Interviewer: The target is a bacterial DUF1292 domain-containing protein: MNSMRFRAKYVSASENGDYYQVTFENTDPAGDAADMDGPDSPYLLIQRQFEDPDGGRCYVETHDEGYIGHFRLRSIEFSPSRLLLEIARDRNNRIEVIFDIGQSEFEEVERVIDIISGRSSPDDGHAL

The starting minibinder is: MSRLGRIADEIIRRIEEELREYGTIPLGTLREIIREAFEDRGLSEKEKRKIFRVLYRVFRNHPEVFRHLWEVQEEFVQ

Backbone model:
Amino acid sequence: MNSMRFRAKYVSASENGDYYQVTFENTDPAGDAADMDGPDSPYLLIQRQFEDPDGGRCYVETHDEGYIGHFRLRSIEFSPSRLLLEIARDRNNRIEVIFDIGQSEFEEVERVIDIISGRSSPDDGHAL
Amino acid sequence: MSRLGRIADEIIRRIEEELREYGTIPLGTLREIIREAFEDRGLSEKEKRKIFRVLYRVFRNHPEVFRHLWEVQEEFVQ
Repeated sequence: MNSMRFRAKYVSASENGDYYQVTFENTDPAGDAADMDGPDSPYLLIQRQFEDPDGGRCYVETHDEGYIGHFRLRSIEFSPSRLLLEIARDRNNRIEVIFDIGQSEFEEVERVIDIISGRSSPDDGHAL
Repeated sequence: MSRLGRIADEIIRRIEEELREYGTIPLGTLREIIREAFEDRGLSEKEKRKIFRVLYRVFRNHPEVFRHLWEVQEEFVQ
């Protein structure tokens, strides 16, 4: 089995200096009363930083510990309803996330994904 | 409030107090805050990751803290 698949209620991105993050999750990020003591709902967190050379690796974290680590991203495809991620390893390397986001939210998150994946540079992402 | 939520809140308040008092927080100070909050609590790796996810959300607009959290997470979560 080479893949993991889940539905996400919330999709978001952040840009914080040289640090970029996207999240796909099922716990309301605006909520203060999340039950942290229960089991994890499905999620995907991807972080990339450009402050120090790191070989282009991203930190990938999910509810399944088998997919946690620092990986180059072999491919990432993102649409308003779907993310397909392949991490650069031979097994257990595909993550599919299903969601439903509006065009404005899609464009905001897509910009950060393009920077994380290396399709855009951080300077181009900050242009304008 | 949950047990992990209380630990996360303790860390958040201490970071915010440092920022309020000094306008910045050194890496070593942030490391010590987290080390003390985790000490003798028997936290699993999964529980520590939950706490860090909350911290990234809270400090998503603070470049210095966010950068330090990344480095400190590598030290405490494996």

Designer: Every structure and binding outcome here comes from prediction, not measurement.

Interviewer: If R20E is the only change to the starting binder, does binding stay the same?

Designer: Yes, it is predicted to stay about the same. Neither arginine nor glutamate at this helix 1 position keeps contact with the target, which probably explains why reversing the charge matters so little. The start remains the running best.

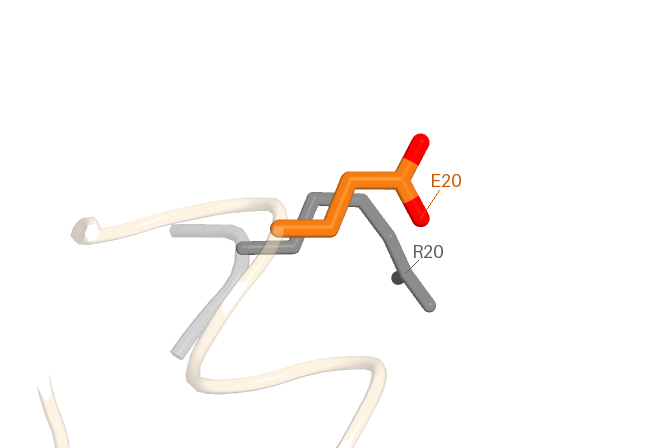
R20E, with the old side chain gray and the new one orange; target residues, blue in close-ups, are too distant to appear here. These views use one predicted model apiece and draw its polar contacts as dashes; some don't hold up in repeat predictions, and the text doesn't count them.

Interviewer: Which binds more tightly, the running best or a mutant with R49Y, R57K and F59Y?

Designer: The running best, by a wide predicted margin. In its helix 3, R49 forms a salt bridge with target E65, R57 rests on target P29, and the F59 backbone hydrogen-bonds to target N16. The mutant cannot be placed reliably on the target. Losing the salt bridge may contribute, but the three effects cannot be separated.

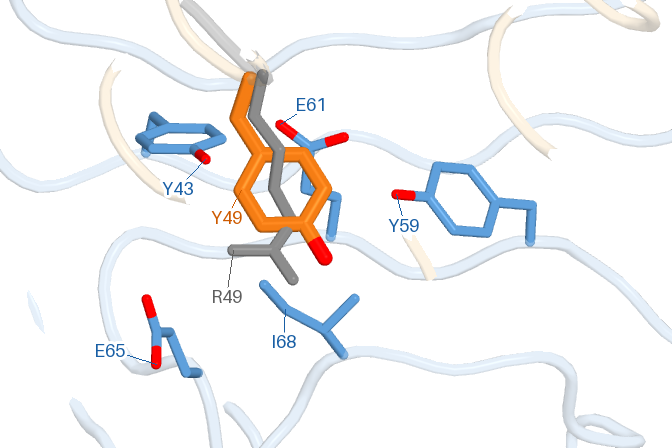
R49Y, with target Y43, Y59, E61, E65 and I68.

Interviewer: Up, down or flat: what do L4M, R49H and F66W do to binding?

Designer: Sharply down, in the prediction. Originally, binder L4 lies against target M36, R49 pairs with target E65, and F66 sits against target N16, Y19 and Q21. Three contact sites change at once, and there is no trustworthy bound structure to show which matters most.

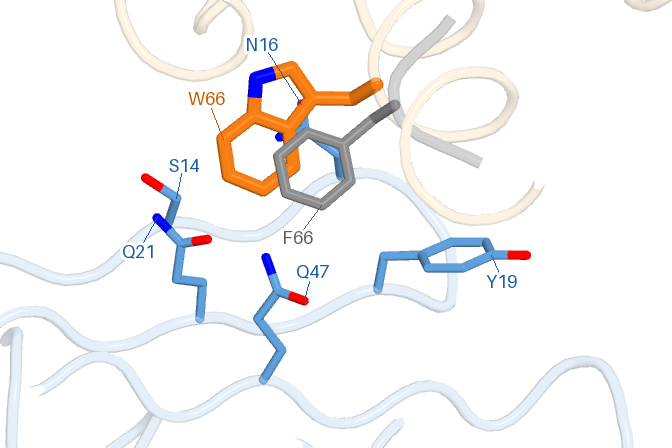
F66W, with target S14, N16, Y19, Q21 and Q47.

Interviewer: With K46Y alone, would binding hold steady?

Designer: No, it is predicted to fall steeply. K46, in helix 3, only grazes target D40, H63 and E65, while tyrosine settles against D40. A positive charge near those acidic residues may help even without close contact, though the contacts alone don't explain so large a drop.

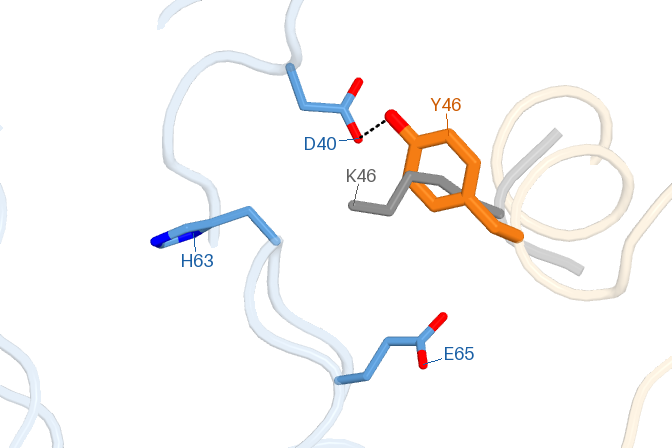
K46Y, with target D40, H63 and E65.

Interviewer: How does R49N compare with the running best?

Designer: Its predicted binding is far weaker. Arginine lies against target E61 and I68 and pairs with E65, whereas the asparagine mutant has no dependable placement. This substitution isolates position 49, and suggests that a short, neutral side chain cannot serve this acidic patch.

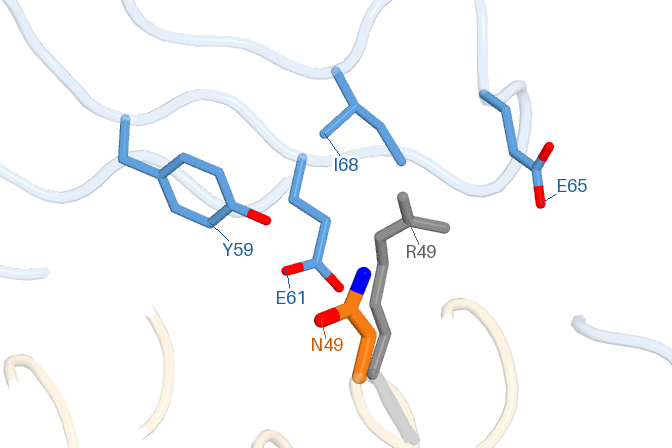
R49N, with target Y59, E61, E65 and I68.

Interviewer: Do R57H, P63E and E74K together send binding up, down or nowhere?

Designer: Up, by prediction. H57 keeps arginine's contact with target P29, hydrogen-bonds to its backbone and also reaches A30, so the compact ring seems to suit that loop. In helix 4, E63 touches target G17 as well as N16, while K74 gives up glutamate's hydrogen bond to target H70. Elsewhere, binder Q78 engages target H70 and Y59, and binder Y56 gains a hydrogen bond to target Q47. No single substitution can take the credit, and all three enter the running best.

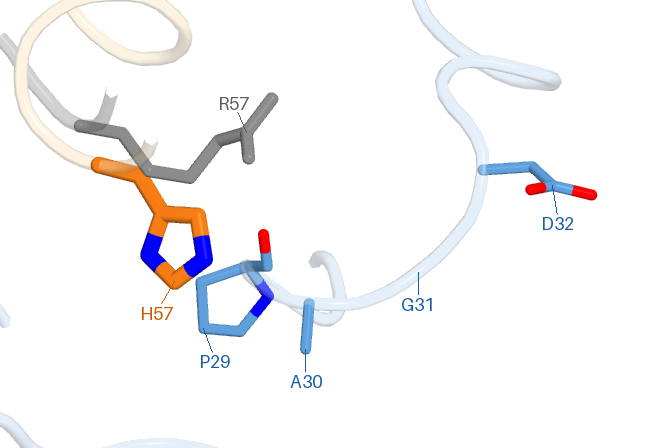
R57H, with target P29, A30, G31 and D32.

Interviewer: Would adding only F66M leave binding unchanged?

Designer: No, computed binding decreases. The phenylalanine in helix 4 contacts target N16, Y19 and Q21, but methionine just brushes N16. A flat ring apparently covers this surface better than a flexible chain.

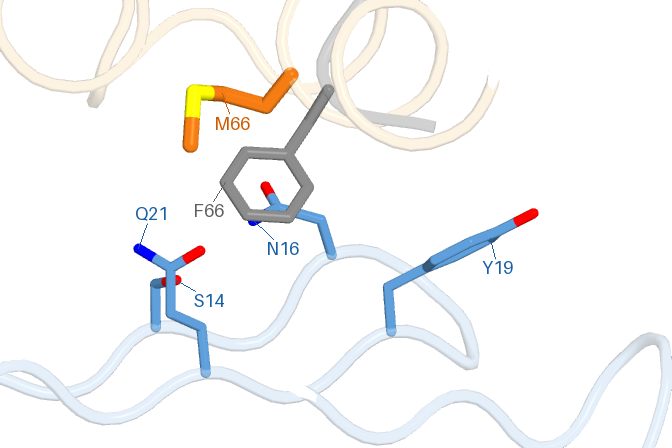
F66M, with target S14, N16, Y19 and Q21.

Interviewer: Between the running best and a mutant with H57L, N61M and R67Q, which holds tighter?

Designer: The running best is expected to. Leucine still touches target P29, but its side chain cannot hydrogen-bond. Binder loop position 61 loses its faint contact with target N16. Q67 stays against target Y19 and bonds to the N16 backbone, but forfeits arginine's salt bridge to target E51. The polar losses at 57 and 67 are both plausible causes.

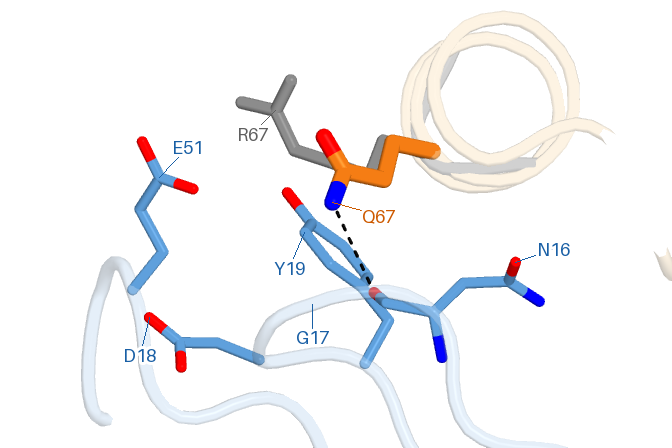
R67Q, with target N16, G17, D18, Y19 and E51.

Interviewer: Up, down or flat for R49K?

Designer: Predicted binding goes down. Lysine keeps the charge and the contact with target E61, but loses I68 and the E65 salt bridge. Charge alone seems insufficient: arginine's reach and broad guanidinium group probably matter too.

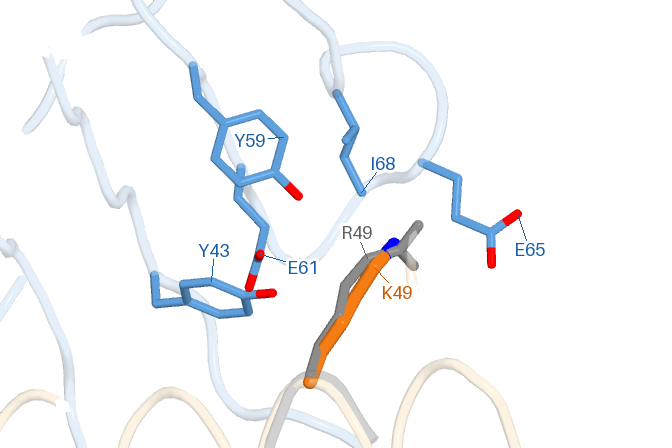
R49K, with target Y43, Y59, E61, E65 and I68.

Interviewer: If E63D is the sole difference, is binding the same?

Designer: Yes, roughly, as modelled. The shorter aspartate still touches target N16 but no longer G17, suggesting that the G17 contact adds little. The running best keeps E63.

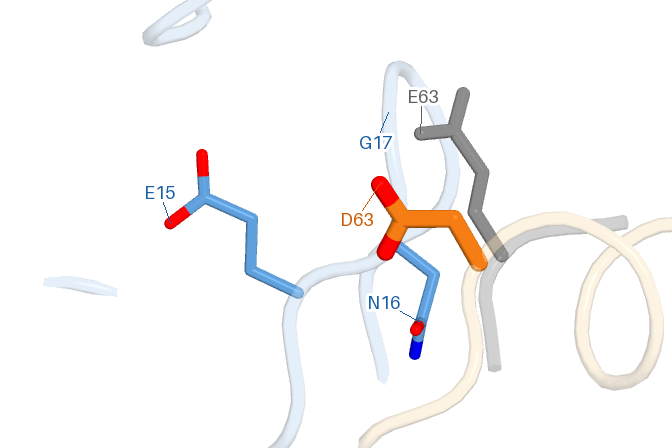
E63D, with target E15, N16 and G17.

Interviewer: Which is tighter, L4F or the running best?

Designer: The prediction favors the running best. Both side chains, in helix 1, contact target M36. With phenylalanine, however, binder positions 3 and 4 lose their backbone hydrogen bonds to target D37, and binder K50 loses its salt bridge to target D40. The bulkier ring may nudge this target loop away.

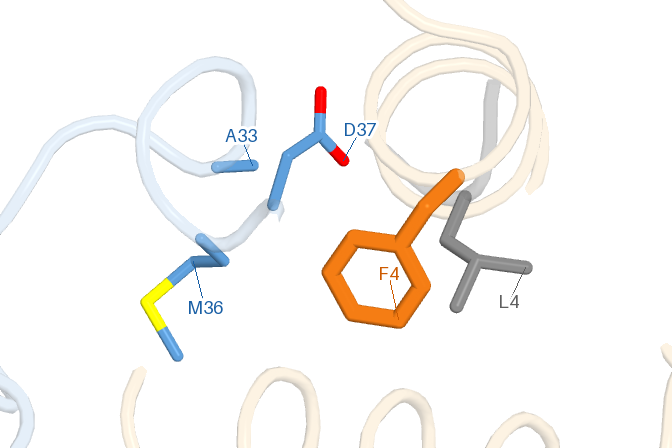
L4F, with target A33, M36 and D37.

Interviewer: Which way, if any, does binding move with K46I, Y56W and H57E?

Designer: Down, in the model. Isoleucine only skims target E65, which lysine now rests against. W56 loses tyrosine's hydrogen bond to target Q47 and its contact with Q21, and E57 cannot donate a hydrogen bond to the target P29 backbone. Salt bridges from binder K50 and R67 also disappear, so the cause could lie in several places.

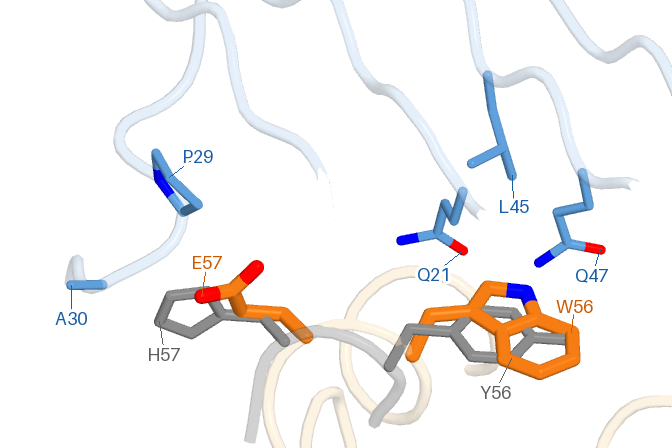
Y56W and H57E, with target Q21, P29, A30, L45 and Q47.

Interviewer: Would binding stay level with R49H, Y56H and H57E?

Designer: No, a large decrease is predicted. H49 retains target I68 but loses E61 and E65, H56 has no lasting contact, and E57 again lacks the hydrogen bond to target P29. Binder R53 also loses its salt bridge to target E61. Together, the substitutions seem to loosen much of helix 3's grip.

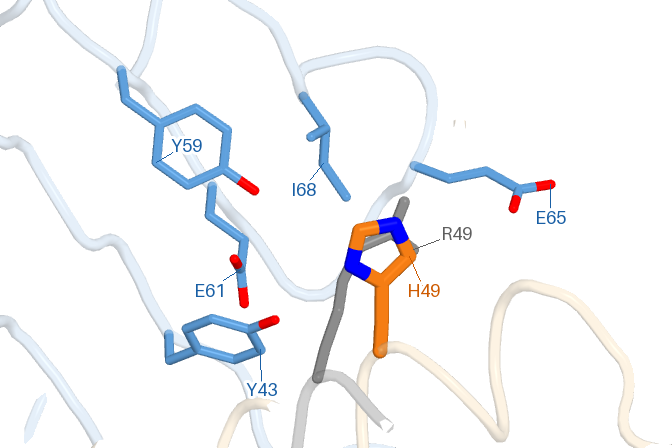
R49H, with target Y43, Y59, E61, E65 and I68.

Interviewer: Compare a mutant carrying R53H, E63D and E71R with the running best. Which binds better?

Designer: The running best, by prediction. Its R53, in helix 3, bridges target D40 and E61 and hydrogen-bonds to Y43. Histidine touches Y43 and hydrogen-bonds to E61, but forms neither salt bridge. In helix 4, R71 turns a marginal contact with target Y19 into a hydrogen bond and pairs with target E51 and D52. Since E63D alone changes little, I suspect the loss at 53 outweighs those gains.

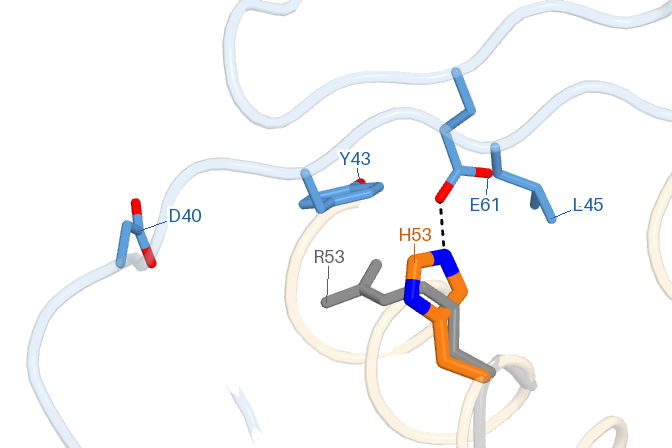
R53H, with target D40, Y43, L45 and E61.

Interviewer: Up, down or flat with S2H, R53H and R67S?

Designer: Far down, as computed. Near the binder's N-terminus, H2 contacts target A34 and D37 but drops serine's hydrogen bond to the A33 backbone. H53 again lacks both salt bridges, and S67 keeps target Y19 but loses E51. Removing charge pairs from two helices may explain the size of the fall.

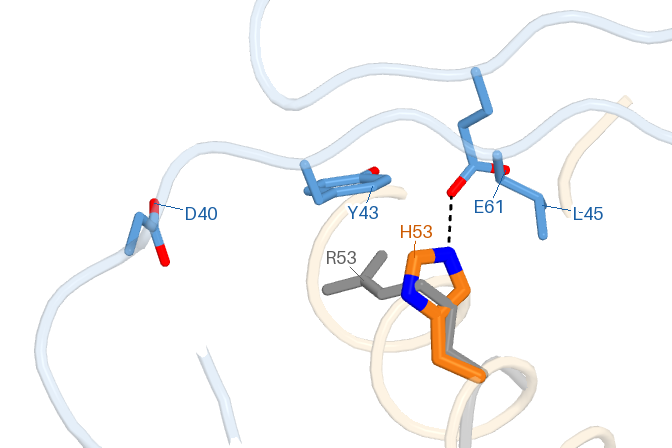
R53H, alongside target D40, Y43, L45 and E61.

Interviewer: If Q73H is the only difference, does binding remain the same?

Designer: No, it is predicted to increase. Glutamine in helix 4 hardly reaches target Q47, Y59 and E61, whereas histidine lies against Y59 and hydrogen-bonds to E61. A polar ring seems to suit these aromatic and acidic neighbors, even though binder Y56 loses its packing against target Q47, and binder F66 against target Y19. H73 joins the running best.

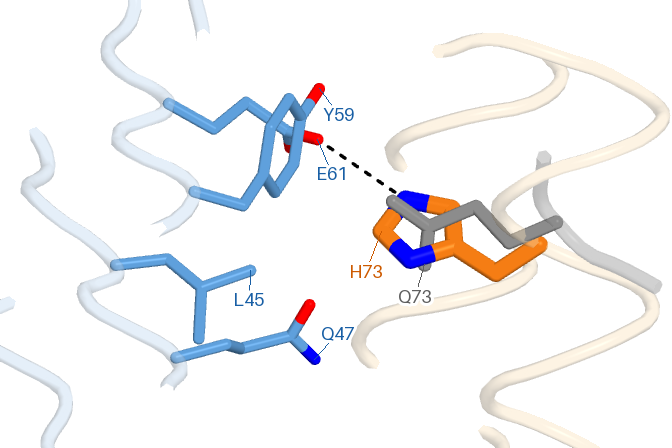
Q73H, with target L45, Q47, Y59 and E61.

Interviewer: Which design is best overall?

Designer: The one carrying R57H, P63E, Q73H and E74K, predicted to bind far better than the start: MSRLGRIADEIIRRIEEELREYGTIPLGTLREIIREAFEDRGLSEKEKRKIFRVLYHVFRNHEEVFRHLWEVHKEFVQ

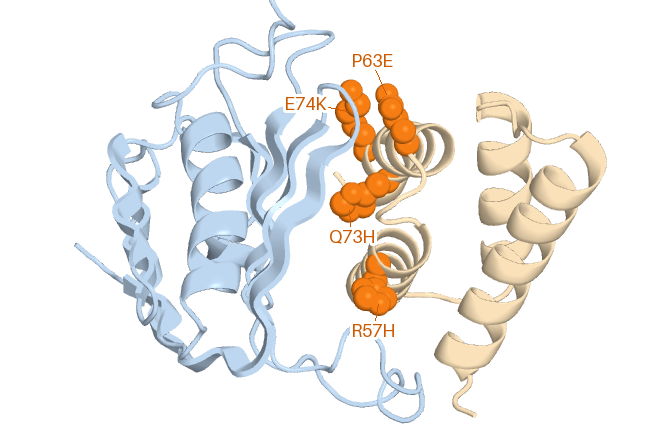
The whole final complex, with the target pale blue, the binder pale orange and the side chains that differ from the start as orange spheres.

Interviewer: What does this target want from a binder?

Designer: The predictions favor positive side chains on helix 3 facing target D40, E61 and E65: arginine at 49 especially, arginine at 53, and lysines at 46 and 50. Further along, Y56 and H57 supply hydrogen bonds to target Q47 and the P29 backbone, although positions 53, 56 and 57 are only ever changed in combination, and K50 is judged from contacts alone.

On helix 4, they favor phenylalanine at 66 and histidine at 73, with W70 spread across the target's strands and R67 paired with target E51. Leucine at 4 fits target M36 while preserving the backbone bonds to D37.

They argue against shortening or neutralizing the basic interface residues, putting a bulky ring at 4, or removing the ring at 66. Position 20 tolerates a charge reversal, and 63 accepts either acidic side chain.